Reshaping a Minibinder's Interface with Immunity Protein Imm1

The target is immunity protein Imm1 from Actinomycetes, possibly a single domain of the full protein. Its binding site consists of a few strand residues surrounded by loops, with a mix of hydrophobic and charged side chains.

Target sequence: MILNALTRHGWHYAETLEAQLQLASQLLETLPPESSTGRFRDPGGDAVFSFSDRIHDDVTELPTNFLRVGLNSKTGYGALIWFVSERDPRKGGIYEQTWISDNPSPPARDPRVVSDPGGPRFHHLRSTLPRARVQAAIDEFCRTGTGDRPACVDWVIGHPSGRRQDEPHIDYPPAVDDPWA

The binder is a 74-residue minibinder with two helices.

Starting sequence: MKRLIEMIEEQVRRFLRQLREFLSFVEEVEEEEDEDEEEAAARAAEVEEAREALIFRLKLLIITIYALISSFRR

Folding the sequences together gives this model.
């Protein structure tokens, strides 16, 4: 199967395990940092990894499985969102649900890993992992080669936005003191 | 169903806020006068970086909405 990776620079792909591991490492190292000094606040970069038997070359092509990786290079923490759709042959159990990384030993302070695709909401600190754990999960994802959920980290059921099912529901109206401002 | 729609609306609203911020930024840059060619290139690069970030957030939004809908059909 082919690893497809989506970053702000478009789709990338790799076919051999060696190329997949190299691509993943290079993309993580080149994710844009959070910008707090520009006139347009940039939350930093994410990457979306997926396995398929073909390459993706169109923004409208939707993966049937993905591992979304957020990273805050300033704090050295990231977070993972994993999903396999009903169109995938795998059924039941953990499939057809969204899973968020779970850290039983969370950092003491919010490491500010952005969760929402459209704006500034941060992963719960219990969802955040040190960069080395994020890398280990991605390495396992590549070695498995099927889009299955990495086993080397813990997971909790959640939503594709990064909200955990074990969080109380919070209505977040637009805030005057938005962290982007 | 209603819950799914509310979740999608929240995600879209957050992206639209980001879009408005981008448009305001572009208007601000367009009102500035460049003093030389190097300064003009720097502004153009700044706008292009912001545009790329916004487009990427849109791609993430599409993937997120797809996953929300797919999860709901379970």
């Amino acid at each position: 199967m082919i690893l497809n990776a989506l970053t702000r620079h478009g789709w990338h792909y790799a076919e051999t395990l060696e190329a997949q591991l190299q691509l993943a490492s290079q993309l993580l190292e080149t994710l844009p940092p959070e910008s707090s000094t520009g006139r347009f606040r940039d939350p930093g970069g994410d990457a979306v990894f997926s396995f398929s038997d073909r390459i993706h070359d169109d923004v409208t092509e939707l993966p049937t499985n993905f591992l979304r990786v957020g990273l805050n290079s300033k704090t050295g923490y990231g977070a993972l969102i994993w999903f396999v759709s009903e169109r995938d042959p795998r059924k039941g159990g953990i499939y057809e649900q969204t899973w968020i990384s779970d850290n039983p030993s969370p950092p003491a302070r919010d490491p500010r890993v952005v969760s929402d695709p459209g704006g500034p909401r941060f992963h719960h600190l219990r969802s955040t992992l040190p960069r080395a754990r994020v890398q280990a999960a991605i390495d396992e994802f590549c070695r498995t080669g099927t889009g299955d959920r990495p086993a080397c980290v813990d997971w909790v059921i959640g939503h594709p936005s990064g909200r955990r099912q074990d969080e109380p529901h919070i209505d977040y109206p637009p805030a005057v003191d938005d962290p982007w401002a | 169903m209603k819950r799914l729609i509310e979740m999608i609306e929240e995600q879209v609203r957050r992206f639209l806020r980001q879009l408005r911020e981008f448009l305001s930024f572009v208007e601000e840059v367009e009102e500035e006068e460049d003093e030389d060619e190097e300064e003009a290139a720097a502004r153009a690069a700044e706008v292009e970086e912001a545009r790329e970030a916004l487009i990427f957030r849109l791609k993430l939004l599409i993937i997120t909405i797809y996953a929300l809908i797919s999860s709901f059909r379970r």

Every structure is a model, and every verdict on whether binding improves, weakens or holds comes from computation, not experiment. Each candidate is made from the best design so far and compared with it. Mutations always refer to the binder.

The first candidate combines E21W in helix 1 with A50M and I63M in helix 2. E21 grazes target F40, A50 rests against it, and I63 contacts target F66. The candidate ranks lower and is dropped. W21 reaches target P179 and W180, M50 stays on F40, and M63 shifts to target W11, V48 and P63. Binder F22 and F25 both lose F40, so the extra bulk may disturb existing packing, though no one mutation can be blamed.

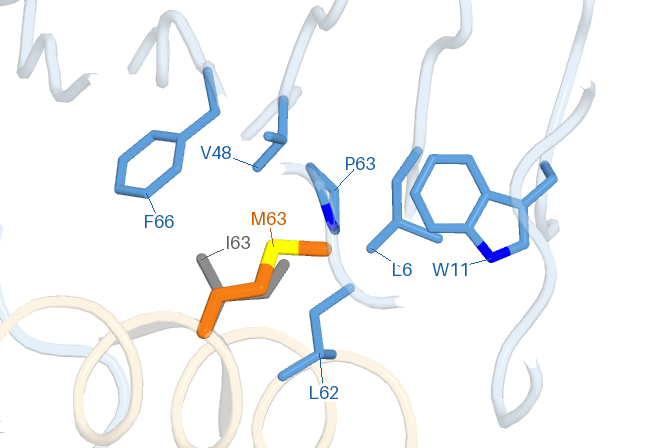
I63M is shown near target W11, V48, P63 and F66, with the old side chain gray, the new one orange and target residues blue. The close-ups each come from a single predicted structure, whose polar contacts are dashed; the description keeps to bonds found in a majority of the models.

E9R reverses the charge of a helix 1 residue that has no steady contact with the target. The ranking is about the same, and E9 is retained. The arginine only brushes target W180, while binder E10 loses its salt bridge to target R121. Position 9 probably lies too far from the interface to matter much.

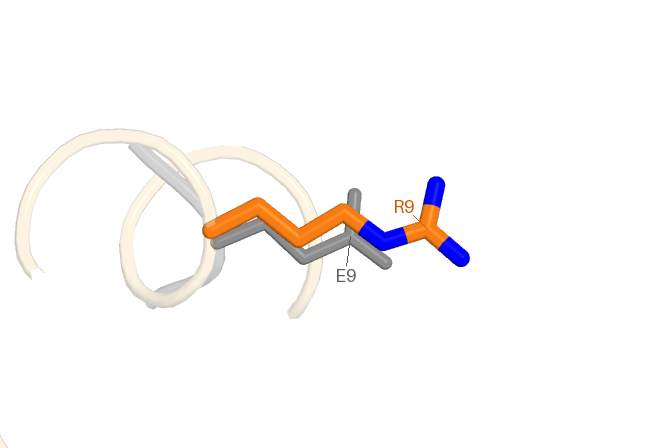
E9R is shown with no target residue close enough to be drawn.

R43E changes a helix 2 arginine that sits near the like charge of target R39. This candidate ranks about level and is not kept. The glutamate finds no steady partner. Removing a repulsion might be expected to help, but flexible surface charges are often screened by water, which may explain the lack of effect.

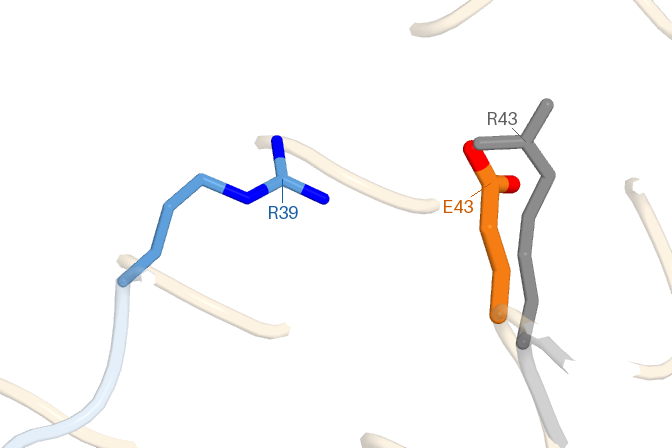
R43E is shown beside target R39.

Next come M7R, Q11Y and F22K, all in helix 1. M7 lies against target H159, Q11 lightly touches target D116, P117 and S161, and F22 contacts target F40. Together they rank lower and are discarded. R7 keeps H159 but approaches the positive target R163, Y11 meets D116 and G118, and K22 remains against F40. The salt bridges from binder E10 and R17 disappear. Charge repulsion and the loss of an aromatic partner for F40 are both plausible costs.

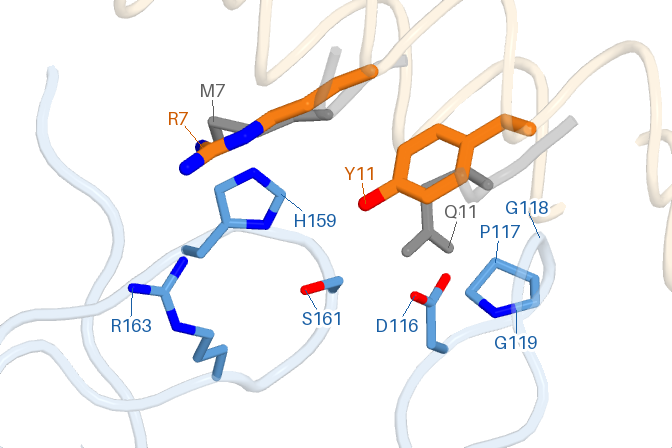
Q11Y and M7R are shown with target D116, G118, H159 and R163.

Another candidate carries V29L, E32L and R57E. V29 skims target R39, and E32 forms a salt bridge with it. R57, in helix 2, lies against target P43 and P117, pairs with D46, and hydrogen bonds to the backbone of D116 and P117, despite the nearby positive R68. The set ranks lower, so the starting design stays. Neither leucine makes steady contact, and E57 keeps the prolines but none of the polar bonds. An acid near target D46 is a likely liability, though the lost bridge to R39 may also count.

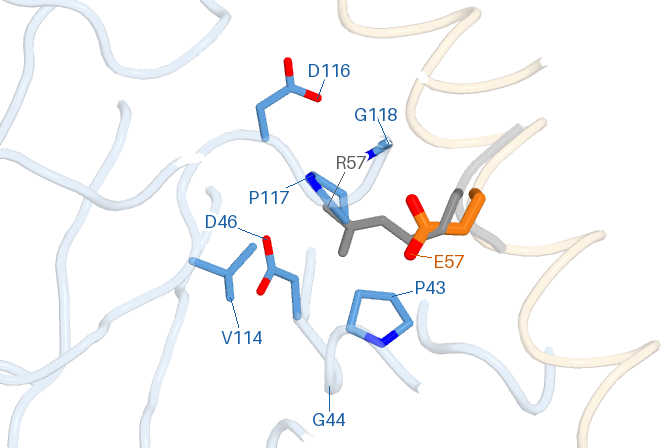
R57E is shown among target P43, D46, D116 and P117.

E21R replaces the helix 1 glutamate at the edge of target F40. It ranks higher and becomes the best design so far. R21 lies against target W180 and hydrogen bonds to its backbone. Tryptophan also reached W180 from here, but without that bond, so arginine's combination of length and hydrogen bond donors may be what helps.

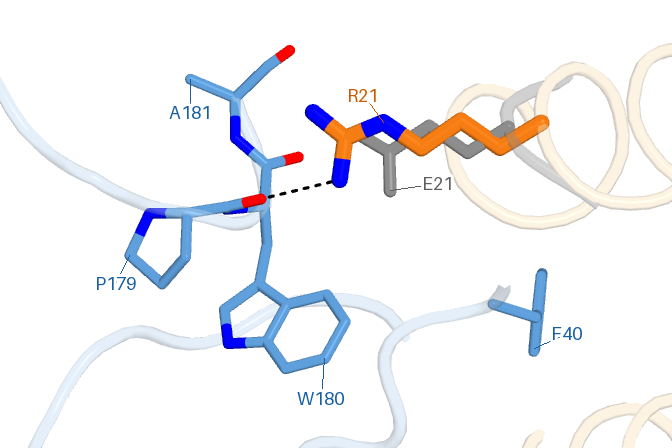
E21R is shown with target F40, P179, W180 and A181.

One helical turn away, Q18L changes a glutamine that contacts target W180. This candidate also ranks higher, and L18 is carried forward with R21. The leucine settles against target F40, joining binder F22 and F25. It probably extends a hydrophobic cluster that shields the target's ring from water.

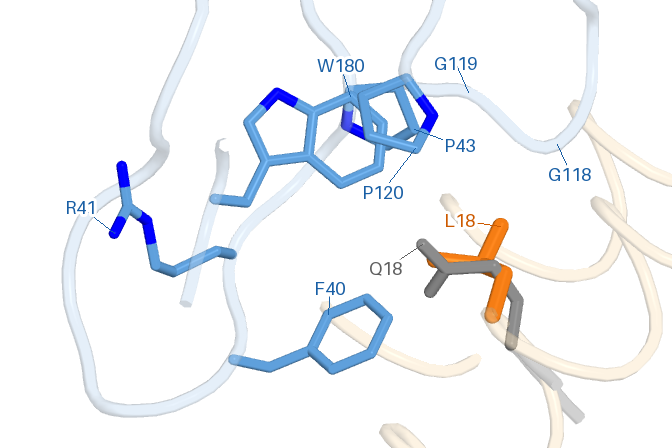
Q18L is shown with target F40, P43, G118 and W180.

L60M alters a helix 2 leucine that rests on target D46 and P117. The result ranks far lower, and leucine stays. M60 contacts target V48, R68 and P117, while binder R57 loses its hydrogen bond to the P117 backbone. The longer, more flexible methionine may fit this space poorly and unsettle its neighbor, even though it is also hydrophobic.

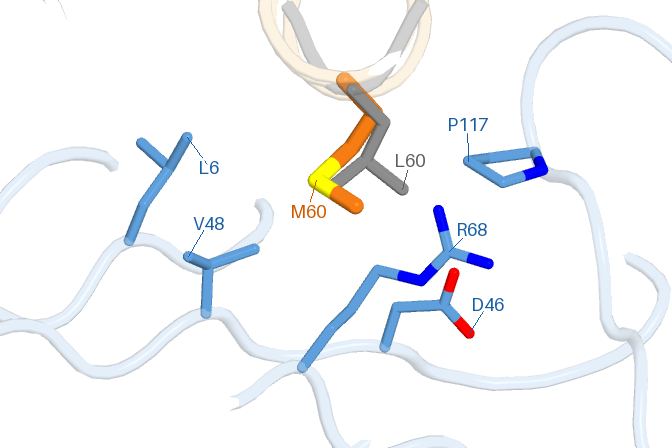
L60M is shown among target L6, D46, V48, R68 and P117.

E6R, E52K and S70K each introduce a positive side chain. E6 has no steady target contact, E52 grazes target R8 and H9, and S70, near the end of helix 2, touches target F83. The candidate ranks higher, and all three mutations join the best design so far. K70 keeps F83 and adds a salt bridge to target E96, while R6 only brushes target Y172 and K52 remains loosely near R8 and H9. The new bridge is the most visible explanation, but S70K is not tested alone, so the gain belongs to the group.

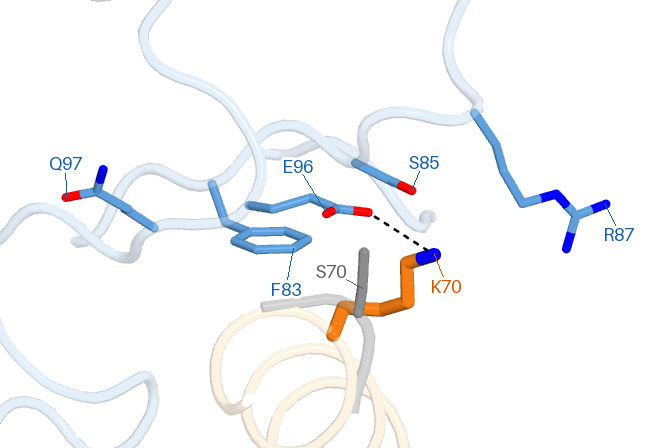
S70K is shown with target F83, S85, R87 and E96.

A67G removes a methyl group that nestles among target F66, F83 and P160. This ranks far lower and is not adopted. Glycine keeps only faint contact with F83 and P160, and binder I63 loses target P63. The methyl probably fills a small hydrophobic hollow, and glycine's flexibility may also weaken the helix.

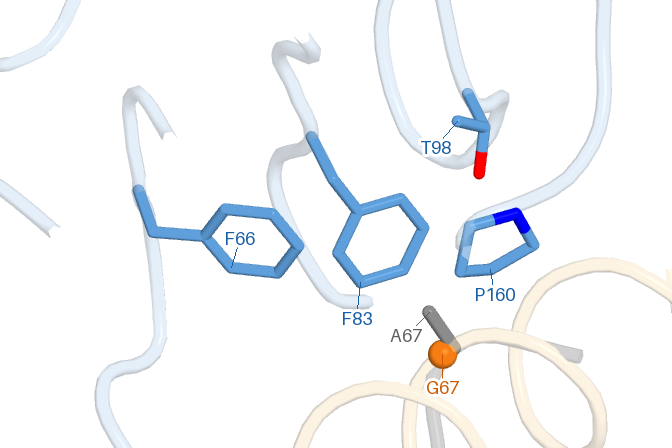
A67G is shown with target F66, F83, T98 and P160.

R57Q is tested alone. At this stage R57 contacts target P43 and P117, pairs with D46, and hydrogen bonds to the backbone of G44, D116 and P117. The candidate ranks lower, leaving arginine in place. Q57 retains only P117, and binder L60 and T64 lose contacts too. A shorter, neutral side chain apparently cannot tie the two target loops together as arginine does.

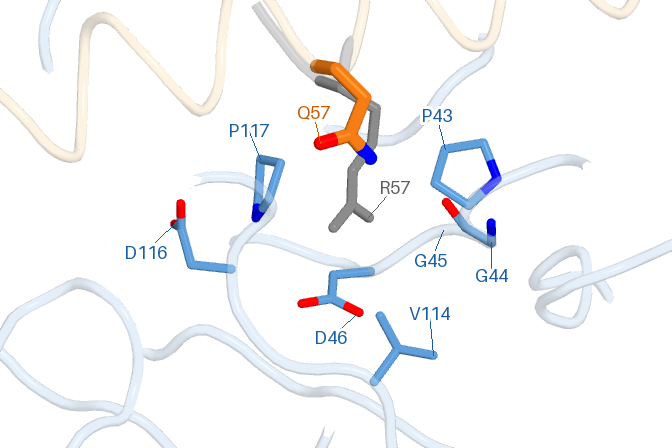
R57Q is shown among target P43, G44, D46, D116 and P117.

The next candidate joins R57Q and L60M with S71E. R57 holds its polar network, L60 lies against target D46, R68 and P117, and S71 is in slight contact with target F83, E96, Q97 and T98. It ranks far lower and is set aside. E71 gains hydrogen bonds to T98 and packing with F83, Q97 and P160, but Q57 keeps only P117 and M60 meets V48 and R68. The first two mutations each hurt alone and probably outweigh anything E71 offers.

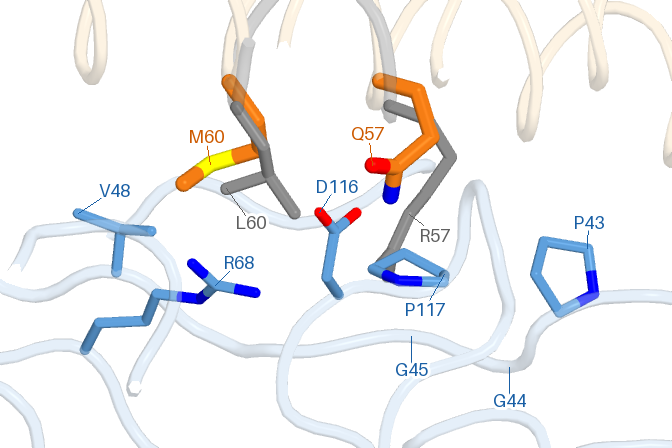
R57Q and L60M are shown with target P43, V48, R68, D116 and P117.

M7A, R57Q and L61F change the methionine on target H159, the arginine paired with target D46, and a leucine at the fringe of target P117. The trio ranks lower and is not kept. Neither A7 nor F61 has a steady target contact, and Q57 again holds only P117. Losing the arginine could account for the decline, so the other two mutations are hard to judge.

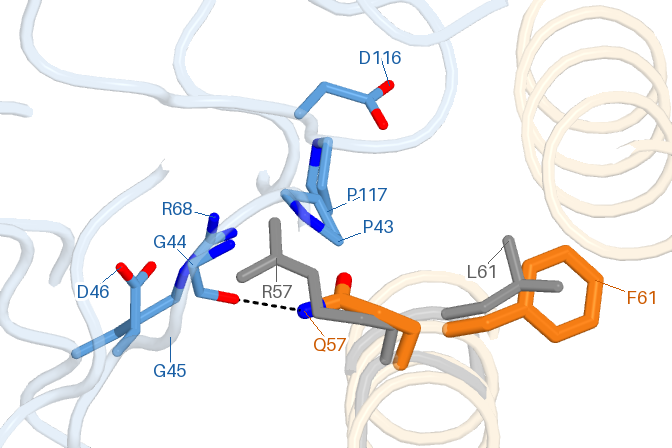
R57Q and L61F are shown with target P43, D46, R68, D116 and P117.

F56D replaces a helix 2 ring that spreads over target L6, T7, R8, G45 and D46. The ranking is far lower, so F56 remains. Aspartate touches only R8, and farther along the helix binder I62, I63 and K70 lose contacts. A small charged group probably cannot cover this broad patch, and it brings negative charge close to target D46.

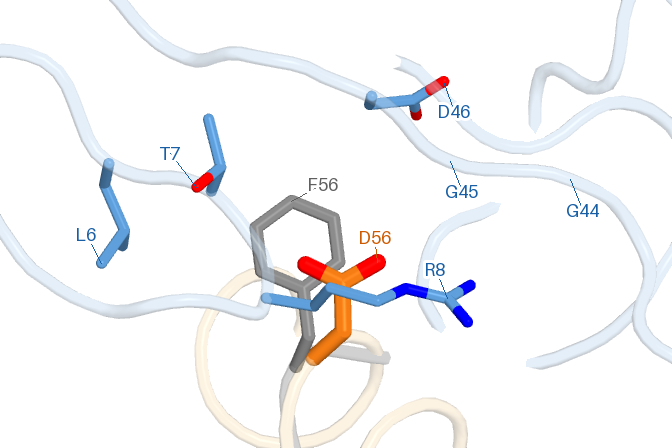
F56D is shown with target L6, T7, R8, G45 and D46.

K52Y, R57H and L61M arrive together. K52 lightly touches target R8 and H9, R57 links the loops carrying target D46 and P117, and L61 grazes P117. This candidate ranks far lower and is dropped. Y52 makes fuller contact with R8 and H9, M61 finds no steady partner, and H57 keeps only P117. Histidine, like glutamate and glutamine, fails to rebuild arginine's bonds, though the other mutations may share in the loss.

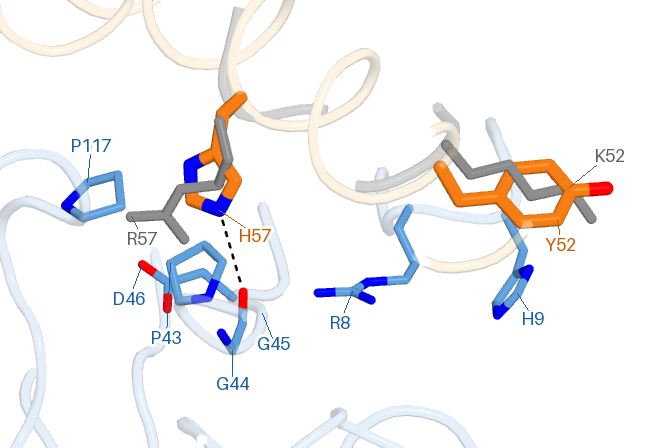
R57H and K52Y are shown with target R8, H9, P43, D46 and P117.

F56R puts a long, positive side chain in place of the ring covering target L6 to R8, G45 and D46. It ranks far lower, and phenylalanine is retained. The model cannot place this complex reliably, so no new contacts can be described. With both charges faring badly, the patch seems to need a broad nonpolar surface.

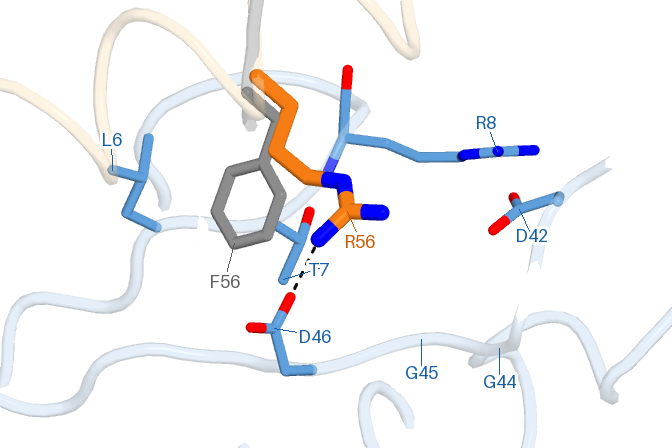
F56R is shown near target L6, T7, R8 and D46.

In R13E, L18V and I62F, the old residues have different roles. R13 has no steady target contact, L18 now lies against target F40, P43 and G118, and I62 meets target L62. The combination ranks far lower and is discarded. E13 remains free and F62 keeps L62, but V18 only skims F40 and G118. Binder Q11, R17 and R21 also lose polar bonds. Valine's shorter reach and weaker preference for helices may contribute, although its effect is not isolated.

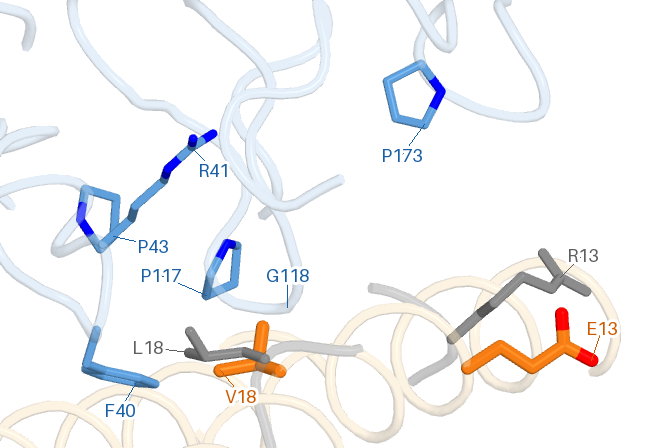
L18V and R13E are shown with target F40, R41, P43 and G118.

A53L enlarges a helix 2 residue that just reaches target R8, F40 and D42. The candidate ranks lower, and alanine stays. L53 presses against F40 and D42, but binder L18 loses target P43, R21 loses a hydrogen bond to the target R41 backbone, and L60 loses target R68. The added bulk probably displaces better contacts nearby.

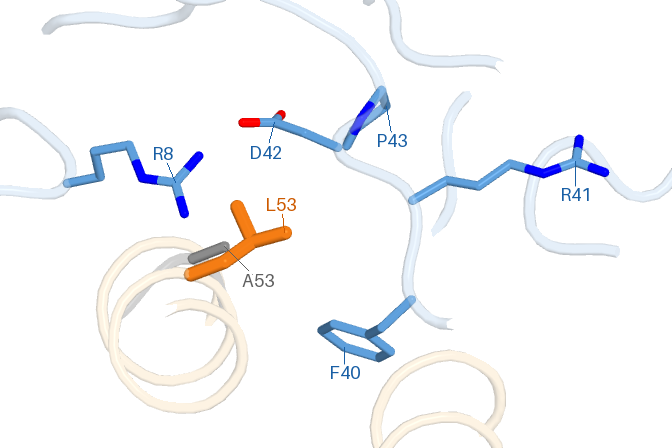
A53L is shown with target R8, F40, D42 and P43.

The best design overall carries E6R, Q18L, E21R, E52K and S70K. It ranks far higher than the start, and its interface is predicted with confidence.

Final sequence: MKRLIRMIEEQVRRFLRLLRRFLSFVEEVEEEEDEDEEEAAARAAEVEEARKALIFRLKLLIITIYALIKSFRR

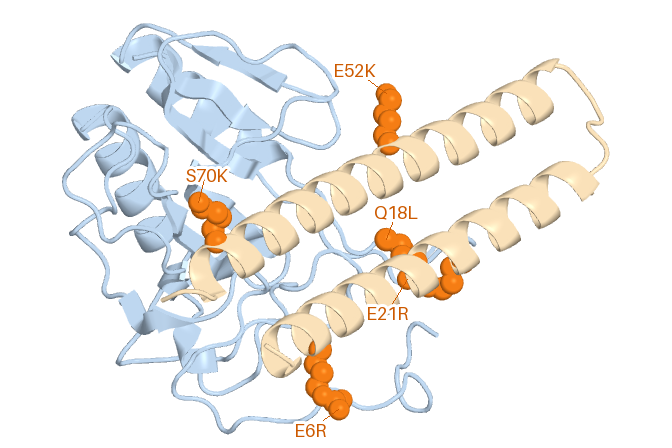
The whole final complex is shown with the target pale blue, the binder pale orange and the side chains that differ from the start as orange spheres.

The predictions favor a binder whose second helix carries the core of the interface. Position 56 needs a broad hydrophobic side chain such as phenylalanine over target L6 to R8. Position 57 needs arginine to pair with target D46 and bond to the loop backbones. Leucine suits position 60 beside target P117, and alanine suits position 67 among target F66, F83 and P160.

Around that core, the models favor leucine at 18 in the cluster on target F40, and arginine at 21, which bonds to the target R41 backbone in the final model. Lysine at 70 opposite target E96 looks useful, though it is supported only together with R6 and K52. Charge reversals at 9 and 43 make little predicted difference. The changes to avoid are a charge at 56, loss of arginine at 57, methionine at 60, glycine at 67 and leucine's bulk at 53. On this target, new contacts appear worthwhile only when they leave that core and the F40 cluster intact.